Engineer: What sort of surface does the binder cover?

Analyst: Mostly loops, with a little strand and helix, on phosphoribosyl-AMP cyclohydrolase from Pseudomonadota. The patch mixes aromatic, aliphatic and charged side chains. All structures and effects of sequence changes here are inferred from predictions, not measured.

Engineer: The target sequence is: MDKQAKVLEFLKSWTDGVISIGKTYQRDGDFQEGAEFFLNTHYAFGENEVLFKPTFTKDVIFRNSFNQALSYFVSGSISEDRGFAIRPWKKIELHDQPNLIIEGDVVVVMGALDFYHFESEVSSIVSFTFVLKEFEGRFKIIVHHSSPVMDINF

The starting design, a 63-residue minibinder, is: MSREYLEKKSDVDLIQMLWDLQDAIYWYKKKIEKKGIVANYDDPNYKKLRDDEEDVFEEIKRR

Structure prediction before any mutation:
């Protein structure tokens, strides 16, 4: 499988993973365990240093440890966190074709995602940068930065 | 919400405010649904939430 196809597969896995956490939350399941699995699957916390700046963090800006990232996705020890994955989201999808820079076993991905809330017919657009590195044939995130796009997709 | 109040908010704050309002609408509808009530604009609580959502949405569009 070429690297572009693997990146698209990774992005699908990531978006499906966030949705899956939210669905688990809605049915009163173990969404905490689901989020831990999601992070271990998609972020290289067990293999590498990880740098993470989520969209809305202000007090603890960077979420460079597993527990800091977990708090962002499902709420926890960091008081500003509302649980990005447990709002929940109706749908998350690629806004456009992502932009890639391929350098050996590292791929830099810059793209945008459409986030659809249950109470809105329009999406919110969030741009992202992923730096992906291959570990035993799987891509994982070593850098994640995101910011909002000041435009609402109608 | 007043336009003057919203104009002072950062881009990030506006997006977060929009998401917070959408969450509030979702959970408000769940709450009244348990009482057998369908949300509509005659409900002043629902109307306020939707009006605030529209105000924030329009400010985002102006940026």
């Amino acid at each position: 499988m070429d690297k572009q196809a693997k990146v698209l597969e990774f992005l699908k896995s990531w978006t499906d993973g966030v949705i899956s956490i939210g669905k688990t939350y809605q049915r009163d399941g173990d969404f905490q365990e689901g989020a831990e699995f999601f992070l271990n699957t998609h972020y290289a916390f067990g293999e590498n240093e990880v740098l993470f700046k989520p969209t809305f963090t202000k007090d603890v800006i960077f979420r460079n440890s597993f527990n800091q990232a977990l708090s962002y996705f499902v709420s926890g020890s960091i008081s500003e966190d509302r649980g990005f994955a447990i709002r929940p989201w109706k749908k998350i999808e690629l806004h456009d074709q992502p932009n890639l820079i391929i350098e050996g076993d590292v791929v830099v991905v810059m793209g945008a995602l459409d986030f659809y809330h249950f109470e809105s017919e329009v999406s919110s657009i969030v741009s992202f940068t992923f730096v992906l590195k291959e570990f035993e044939g799987r891509f994982k995130i070593i850098v994640h930065h995101s910011s909002p796009v000041m435009d609402i997709n109608f | 919400m007043s336009r003057e109040y919203l104009e002072k908010k950062s881009d990030v704050d506006l997006i977060q405010m929009l998401w917070d309002l959408q969450d509030a609408i979702y959970w408000y509808k769940k709450k009244i649904e348990k009482k057998g009530i369908v949300a509509n604009y005659d409900d002043p609580n629902y109307k306020k939430l939707r009006d605030d959502e529209e105000d924030v949405f329009e400010e985002i569009k102006r940026r």

How do they meet?

Analyst: Through the binder's second and third helices. On the second, Trp19 lies among the target's Phe56, Phe84 and Trp89, while Asp20 and Asp23 pair with target arginines. The third reaches the target's Glu119, Met150, Ile152 and Phe154.

Engineer: If we introduce Y26N/I60M, should we expect improvement?

Analyst: No, expect a decline. The binder's Tyr26 hydrogen-bonds to target Gln26 and rests against Pro88, His117, Phe118 and Glu119, while binder Ile60 meets target Met150 and Ile152. The variant cannot be placed reliably, so its contacts are unknown. Losing the broad ring may matter, but the two changes aren't separated.

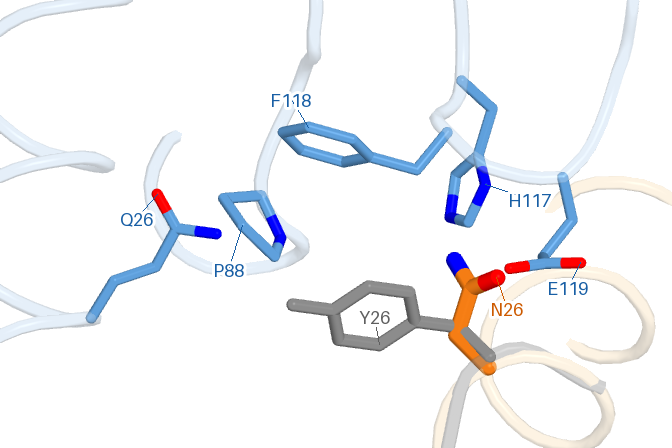
Y26N overlaid on the earlier pose, with the old side chain gray, the new one orange, and target Gln26, Pro88, His117, Phe118 and Glu119 blue. These views use one predicted model apiece and draw its polar contacts as dashes; the text follows the consensus of the predictions, so the two can differ.

Engineer: Would Y26H/R50M/F57R hold the target more firmly?

Analyst: No, about as firmly as before, by prediction. Binder His26 keeps a ring against target Phe118 and Glu119, hydrogen-bonding to the latter. On the third helix, Met50 gives up the salt bridge to target Glu119, and Arg57 trades nonpolar packing for a hydrogen bond to target Ser120. Gains and losses may cancel.

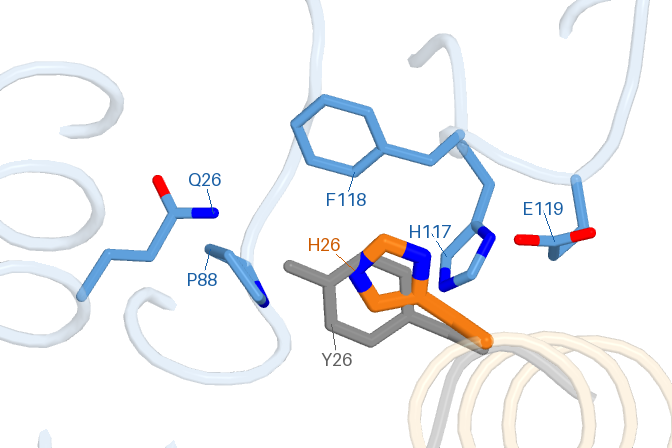
Y26H beside target Gln26, Pro88, His117, Phe118 and Glu119.

Engineer: Can I order W27F without losing binding?

Analyst: Yes, predicted binding holds steady. The binder's Trp27 leans on target Tyr25, whereas the smaller phenylalanine only grazes Tyr25 and Arg87. The extra ring area seems to add little here. The starting design remains the running best.

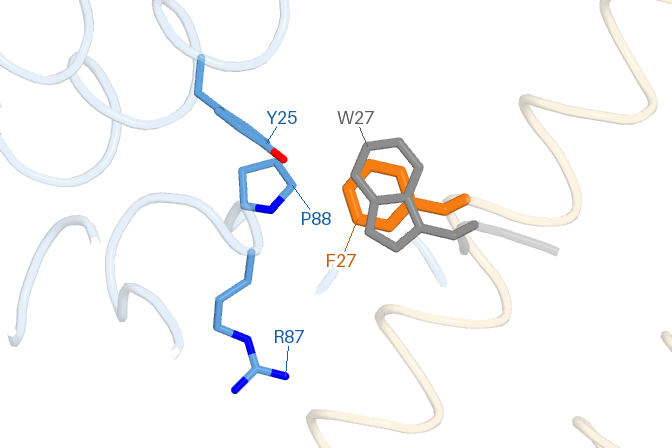
W27F with target Tyr25, Arg87 and Pro88.

Engineer: Should we expect A24D to improve the binder?

Analyst: Yes, improvement is expected. Ala24, on the binder's second helix, has no lasting contact, while aspartate forms a salt bridge with target Arg82. Another negative charge beside that arginine is the likely benefit. A24D is carried forward.

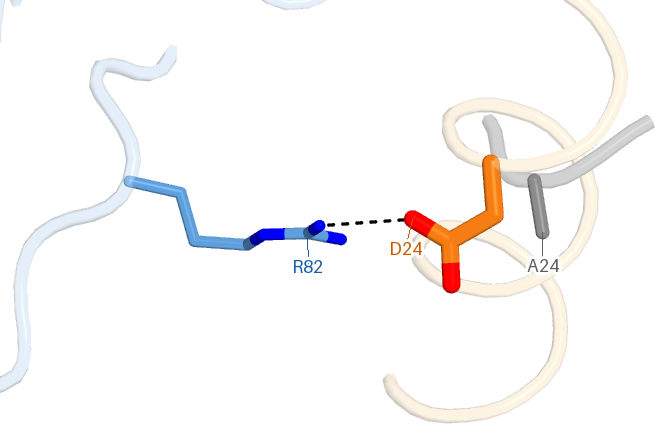
A24D with target Arg82.

Engineer: Would adding D20Q/I60V tighten the hold?

Analyst: No, the modelled hold is looser. Binder Asp20 now forms salt bridges with both target Arg82 and Arg87. Neutral glutamine still touches and hydrogen-bonds to Arg82, but pairs with neither charge. That plausibly outweighs binder Val60 reaching target Ile152 as well as Met150, though either change could be responsible.

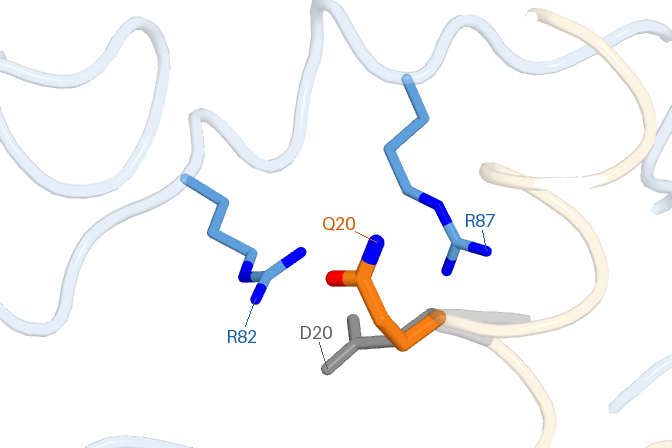
D20Q with target Arg82 and Arg87.

Engineer: Can I order Q16K/N45D/I60L and keep binding?

Analyst: Yes, binding is expected to stay level. Binder Lys16 lies against target Phe56 as the glutamine does, and binder position 45 stays out of contact. Leu60 shifts from target Met150 to Phe154, and binder Arg63 also leaves Met150. It looks like an even exchange, and the running best stands.

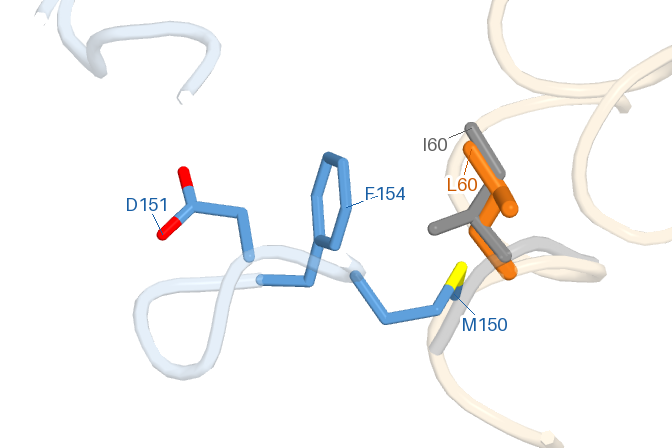
I60L near target Met150, Asp151 and Phe154.

Engineer: If we introduce Y26T, should the binder improve?

Analyst: No, expect a large decline. The binder's tyrosine bonds to target Gln26 and covers Pro88, Phe118 and Glu119; with threonine, no dependable bound arrangement emerges. Since the histidine variant holds up and the asparagine variant doesn't, this site probably needs a flat aromatic ring.

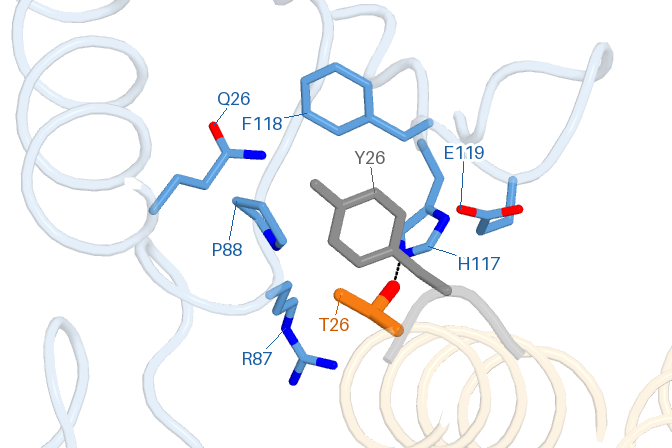
Y26T among target Gln26, Arg87, Pro88, His117, Phe118 and Glu119.

Engineer: With Asp24 in place, would W27F grip more firmly?

Analyst: No, the computed grip is about the same. Binder Trp27 here contacts target Tyr25 and Pro88 and hydrogen-bonds to the backbone of Arg87. Phenylalanine has no ring nitrogen to donate a hydrogen bond and keeps only Tyr25. The contacts don't explain why that costs so little. Tryptophan stays.

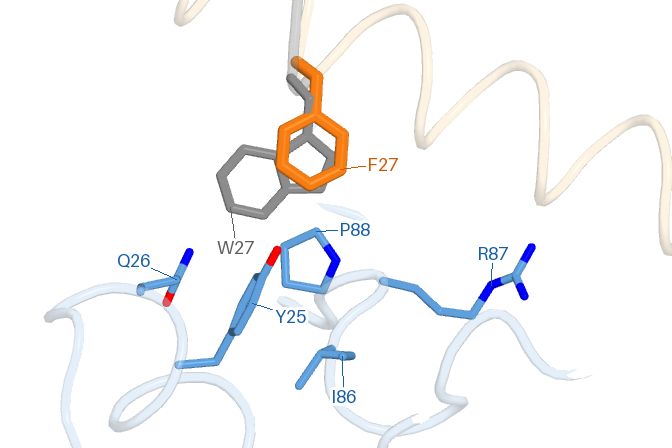
W27F beside target Tyr25, Gln26, Ile86, Arg87 and Pro88.

Engineer: Is K29H/K61F safe to order, as far as binding goes?

Analyst: No, predicted binding drops. Binder Lys29 forms a salt bridge with target Glu119, which the shorter, mostly neutral histidine reduces to a hydrogen bond. Binder Lys61 lies along target Phe154, while phenylalanine there finds no regular partner. Either loss could account for it.

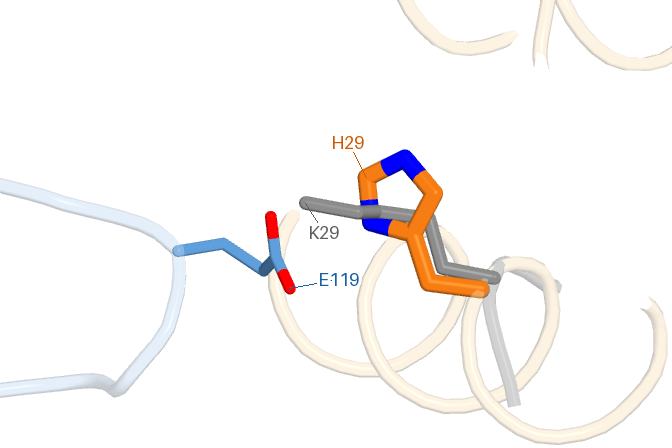
K29H with target Glu119.

Engineer: Should we expect a gain from V12S/E53Y?

Analyst: Yes, a large gain is expected. On the binder's third helix, Glu53 just brushes target Glu119. Tyrosine removes that like-charge approach and hydrogen-bonds to target Ser120, which binder Gln22 now also touches. Binder Ser12 makes less contact than valine with target Phe56 and Pro148. Relief of repulsion is plausible, but neither change is tested alone. Both enter the running best.

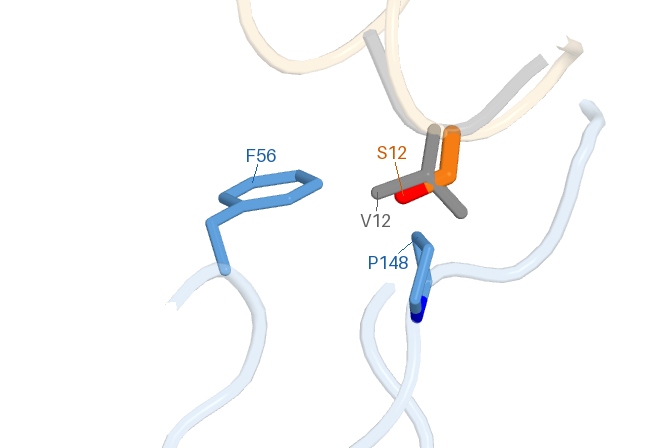
V12S with target Phe56 and Pro148.

Engineer: Would S12F/W19D/Q22L hold on more firmly?

Analyst: No, far less firmly in the prediction. Binder Trp19 nestles among target Phe56, Phe84, Arg87, Trp89, Ser124 and Val126. Aspartate makes hydrogen bonds nearby but leaves the aromatic cluster uncovered. Binder Phe12 meets target Pro148, and Leu22 retains packing but loses glutamine's hydrogen bond to target Ser120. Emptying the tryptophan site is a likely cause, though not isolated.

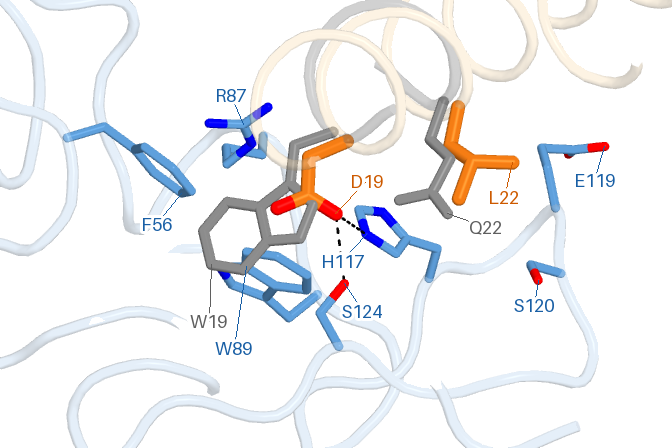
W19D/Q22L amid target Phe56, Arg87, Trp89, His117, Glu119, Ser120 and Ser124.

Engineer: Can I put W27F on the present running best without losing binding?

Analyst: No, binding is predicted to fall. Phenylalanine touches target Tyr25 and Arg87 but lacks tryptophan's Pro88 contact and backbone hydrogen bond, and binder Phe57 loses target Val122. Similar local losses are tolerated in the earlier design, so the cost seems to depend on the surrounding sequence.

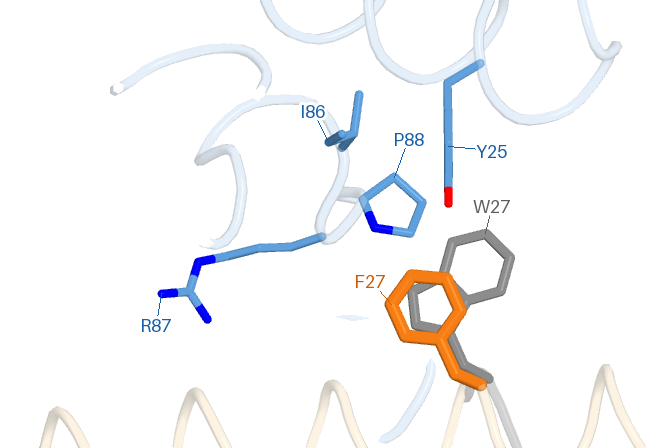
W27F near target Tyr25, Ile86, Arg87 and Pro88.

Engineer: If we introduce D11I/I15F/K61Y, should we expect improvement?

Analyst: No, expect a steep decline. In the running best, Asp11 touches target Met150, Ile15 fits against target Phe56 and Met150, and Lys61 meets target Phe154. The variant has no trustworthy placement. A bulkier ring at binder position 15 might crowd the interface, but that is conjecture.

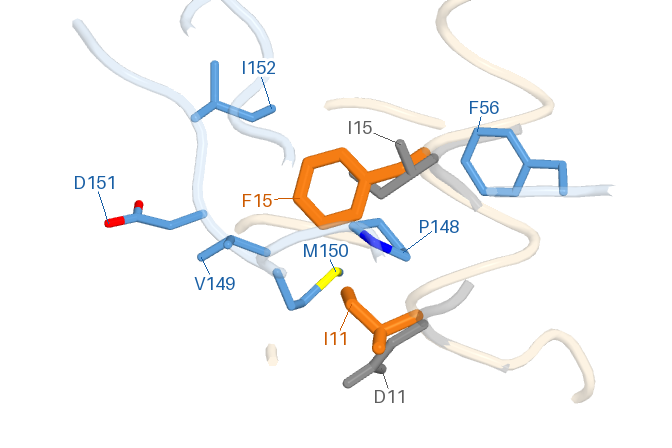
D11I/I15F overlaid on the earlier pose, near target Phe56, Pro148, Met150 and Ile152.

Engineer: Would D11T give a firmer hold?

Analyst: No, a weaker one is predicted. Threonine touches target Met150 just as aspartate does. Elsewhere, binder Ile15 loses that methionine, and binder Gln22 and Tyr53 lose their contacts with target Ser120. The harm appears indirect, perhaps from a shift in how the helices sit.

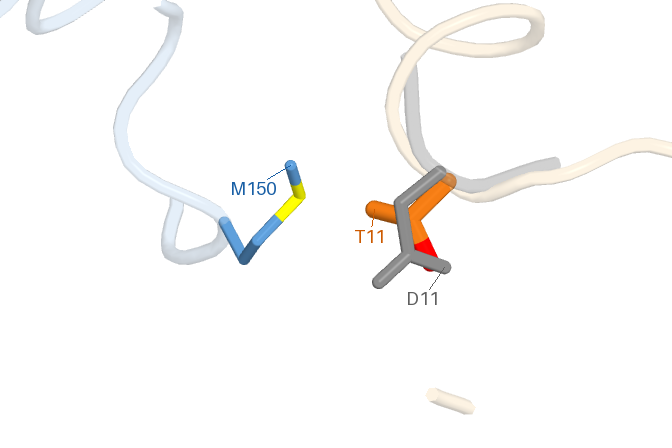
D11T with target Met150.

Engineer: Can I order Y5L/D23S/F57I without giving up binding?

Analyst: Yes, predicted binding improves. Binder Asp23 pairs with target Arg82 and Arg87, whereas the smaller serine hydrogen-bonds to Arg87's backbone. Binder Trp19 and Trp27 gain hydrogen bonds to target Arg87 and Ile86 respectively, suggesting a closer fit along that loop. Binder Ile57 keeps target Phe154 but loses Val122 and Ile152, and binder position 5 stays unengaged. The credit can't be divided, and all three go forward.

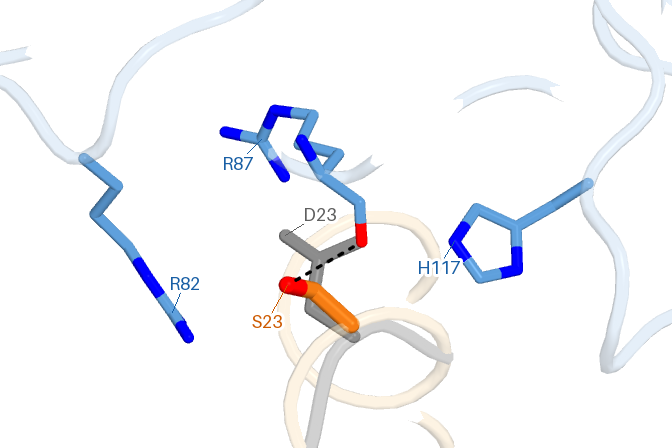
D23S with target Arg82, Arg87 and His117.

Engineer: Should N40T improve things?

Analyst: No, expect no meaningful change. This position is in a binder loop, and neither asparagine nor threonine engages the target consistently, which probably explains the indifference. The running best keeps Asn40.

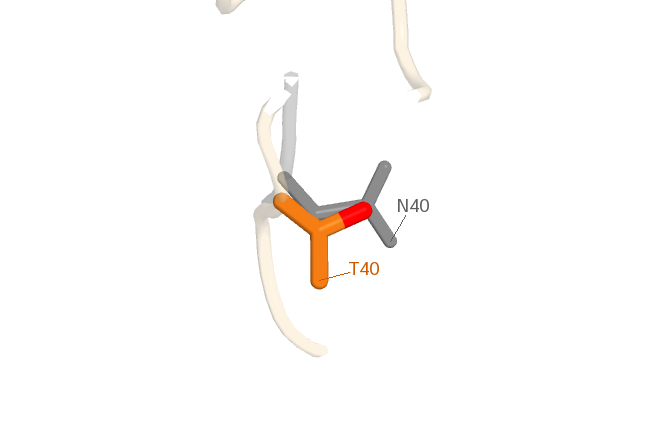
N40T, with no target residue close enough to draw.

Engineer: Would D11T hold more firmly on this running best?

Analyst: Yes, more firmly, as modelled. Again both side chains touch target Met150. This time binder Ser12, Ile15 and Leu18 gain target Met150, Ile152 and Phe154 respectively, although binder Gln22 loses target Ser120 and Trp19 loses target Phe115. The opposite outcomes suggest that threonine's value depends on how its neighbours settle. It is carried forward.

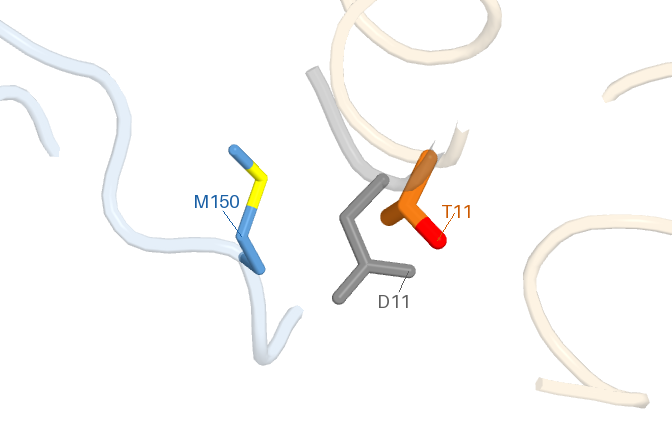
D11T beside target Met150.

Engineer: Can I order L18A and preserve binding?

Analyst: No, expected binding drops sharply. Leu18, on the binder's second helix, rests on target Phe154, which alanine scarcely reaches. Binder Ser12 and Ile15 also lose target Met150 and Ile152, and Tyr53 loses its hydrogen bond to the backbone of target Glu119. Leucine's nonpolar bulk seems to support packing well beyond its own contact.

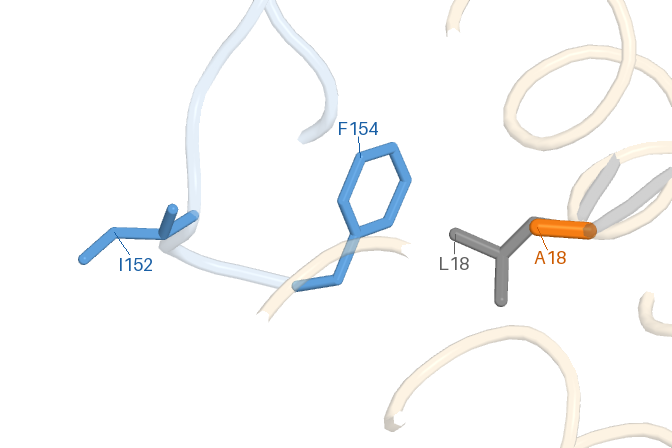
L18A with target Ile152 and Phe154.

Engineer: If we introduce Q22M, should we expect a better binder?

Analyst: No, expect a decline. Binder Gln22 lies against target His117 and Glu119, while methionine meets His117 and Ser120. Binder Tyr26 and Tyr53 gain contacts, but Leu18 loses target Phe154. That loss may be the cost, or this polar loop may simply suit an amide better.

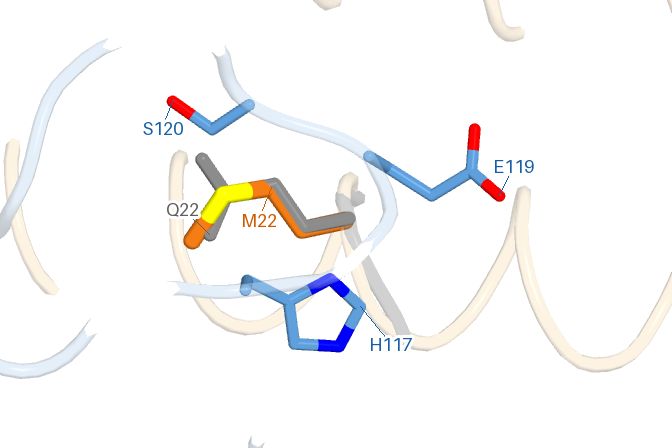
Q22M with target His117, Glu119 and Ser120.

Engineer: Which design comes out best overall?

Analyst: The one carrying Y5L/D11T/V12S/D23S/A24D/E53Y/F57I, predicted to bind far better than the start. Its sequence is: MSRELLEKKSTSDLIQMLWDLQSDIYWYKKKIEKKGIVANYDDPNYKKLRDDYEDVIEEIKRR

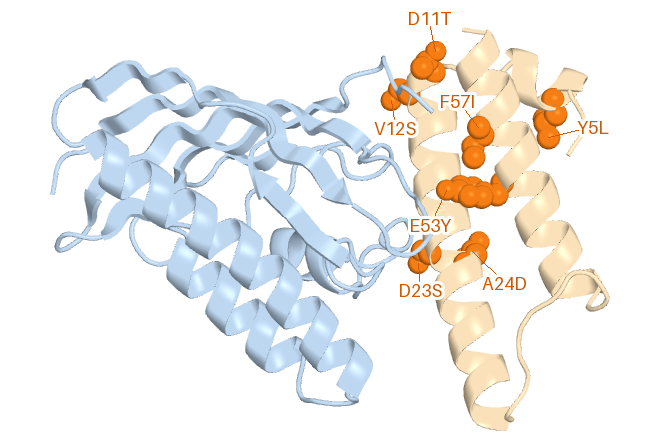
The whole final complex, with the target pale blue, the binder pale orange, and side chains that differ from the start as orange spheres.

Engineer: So what does this target want from a binder?

Analyst: The predictions favor a helix with two aromatic anchors: Trp19 in the target's Phe56, Phe84 and Trp89 cluster, and a ring at binder position 26 against the loop around target Phe118. Tryptophan is the safer choice at binder position 27, where it can bond to the target backbone. The target's Met150, Ile152 and Phe154 favor aliphatic cover, from binder Ile15 and especially Leu18.

They also favor complementary charges: acids at binder positions 20 and 24 for target Arg82, and probably Lys29 and a neutral Tyr53 near target Glu119. Not every salt bridge is needed, since a small serine at binder position 23 belongs to an improved variant.

They argue against small polar replacements for the aromatic anchors, shortening Leu18, or putting methionine at binder position 22. Changes made together remain jointly responsible, and D11T and W27F show that a change's predicted effect needs checking again whenever the rest of the binder changes.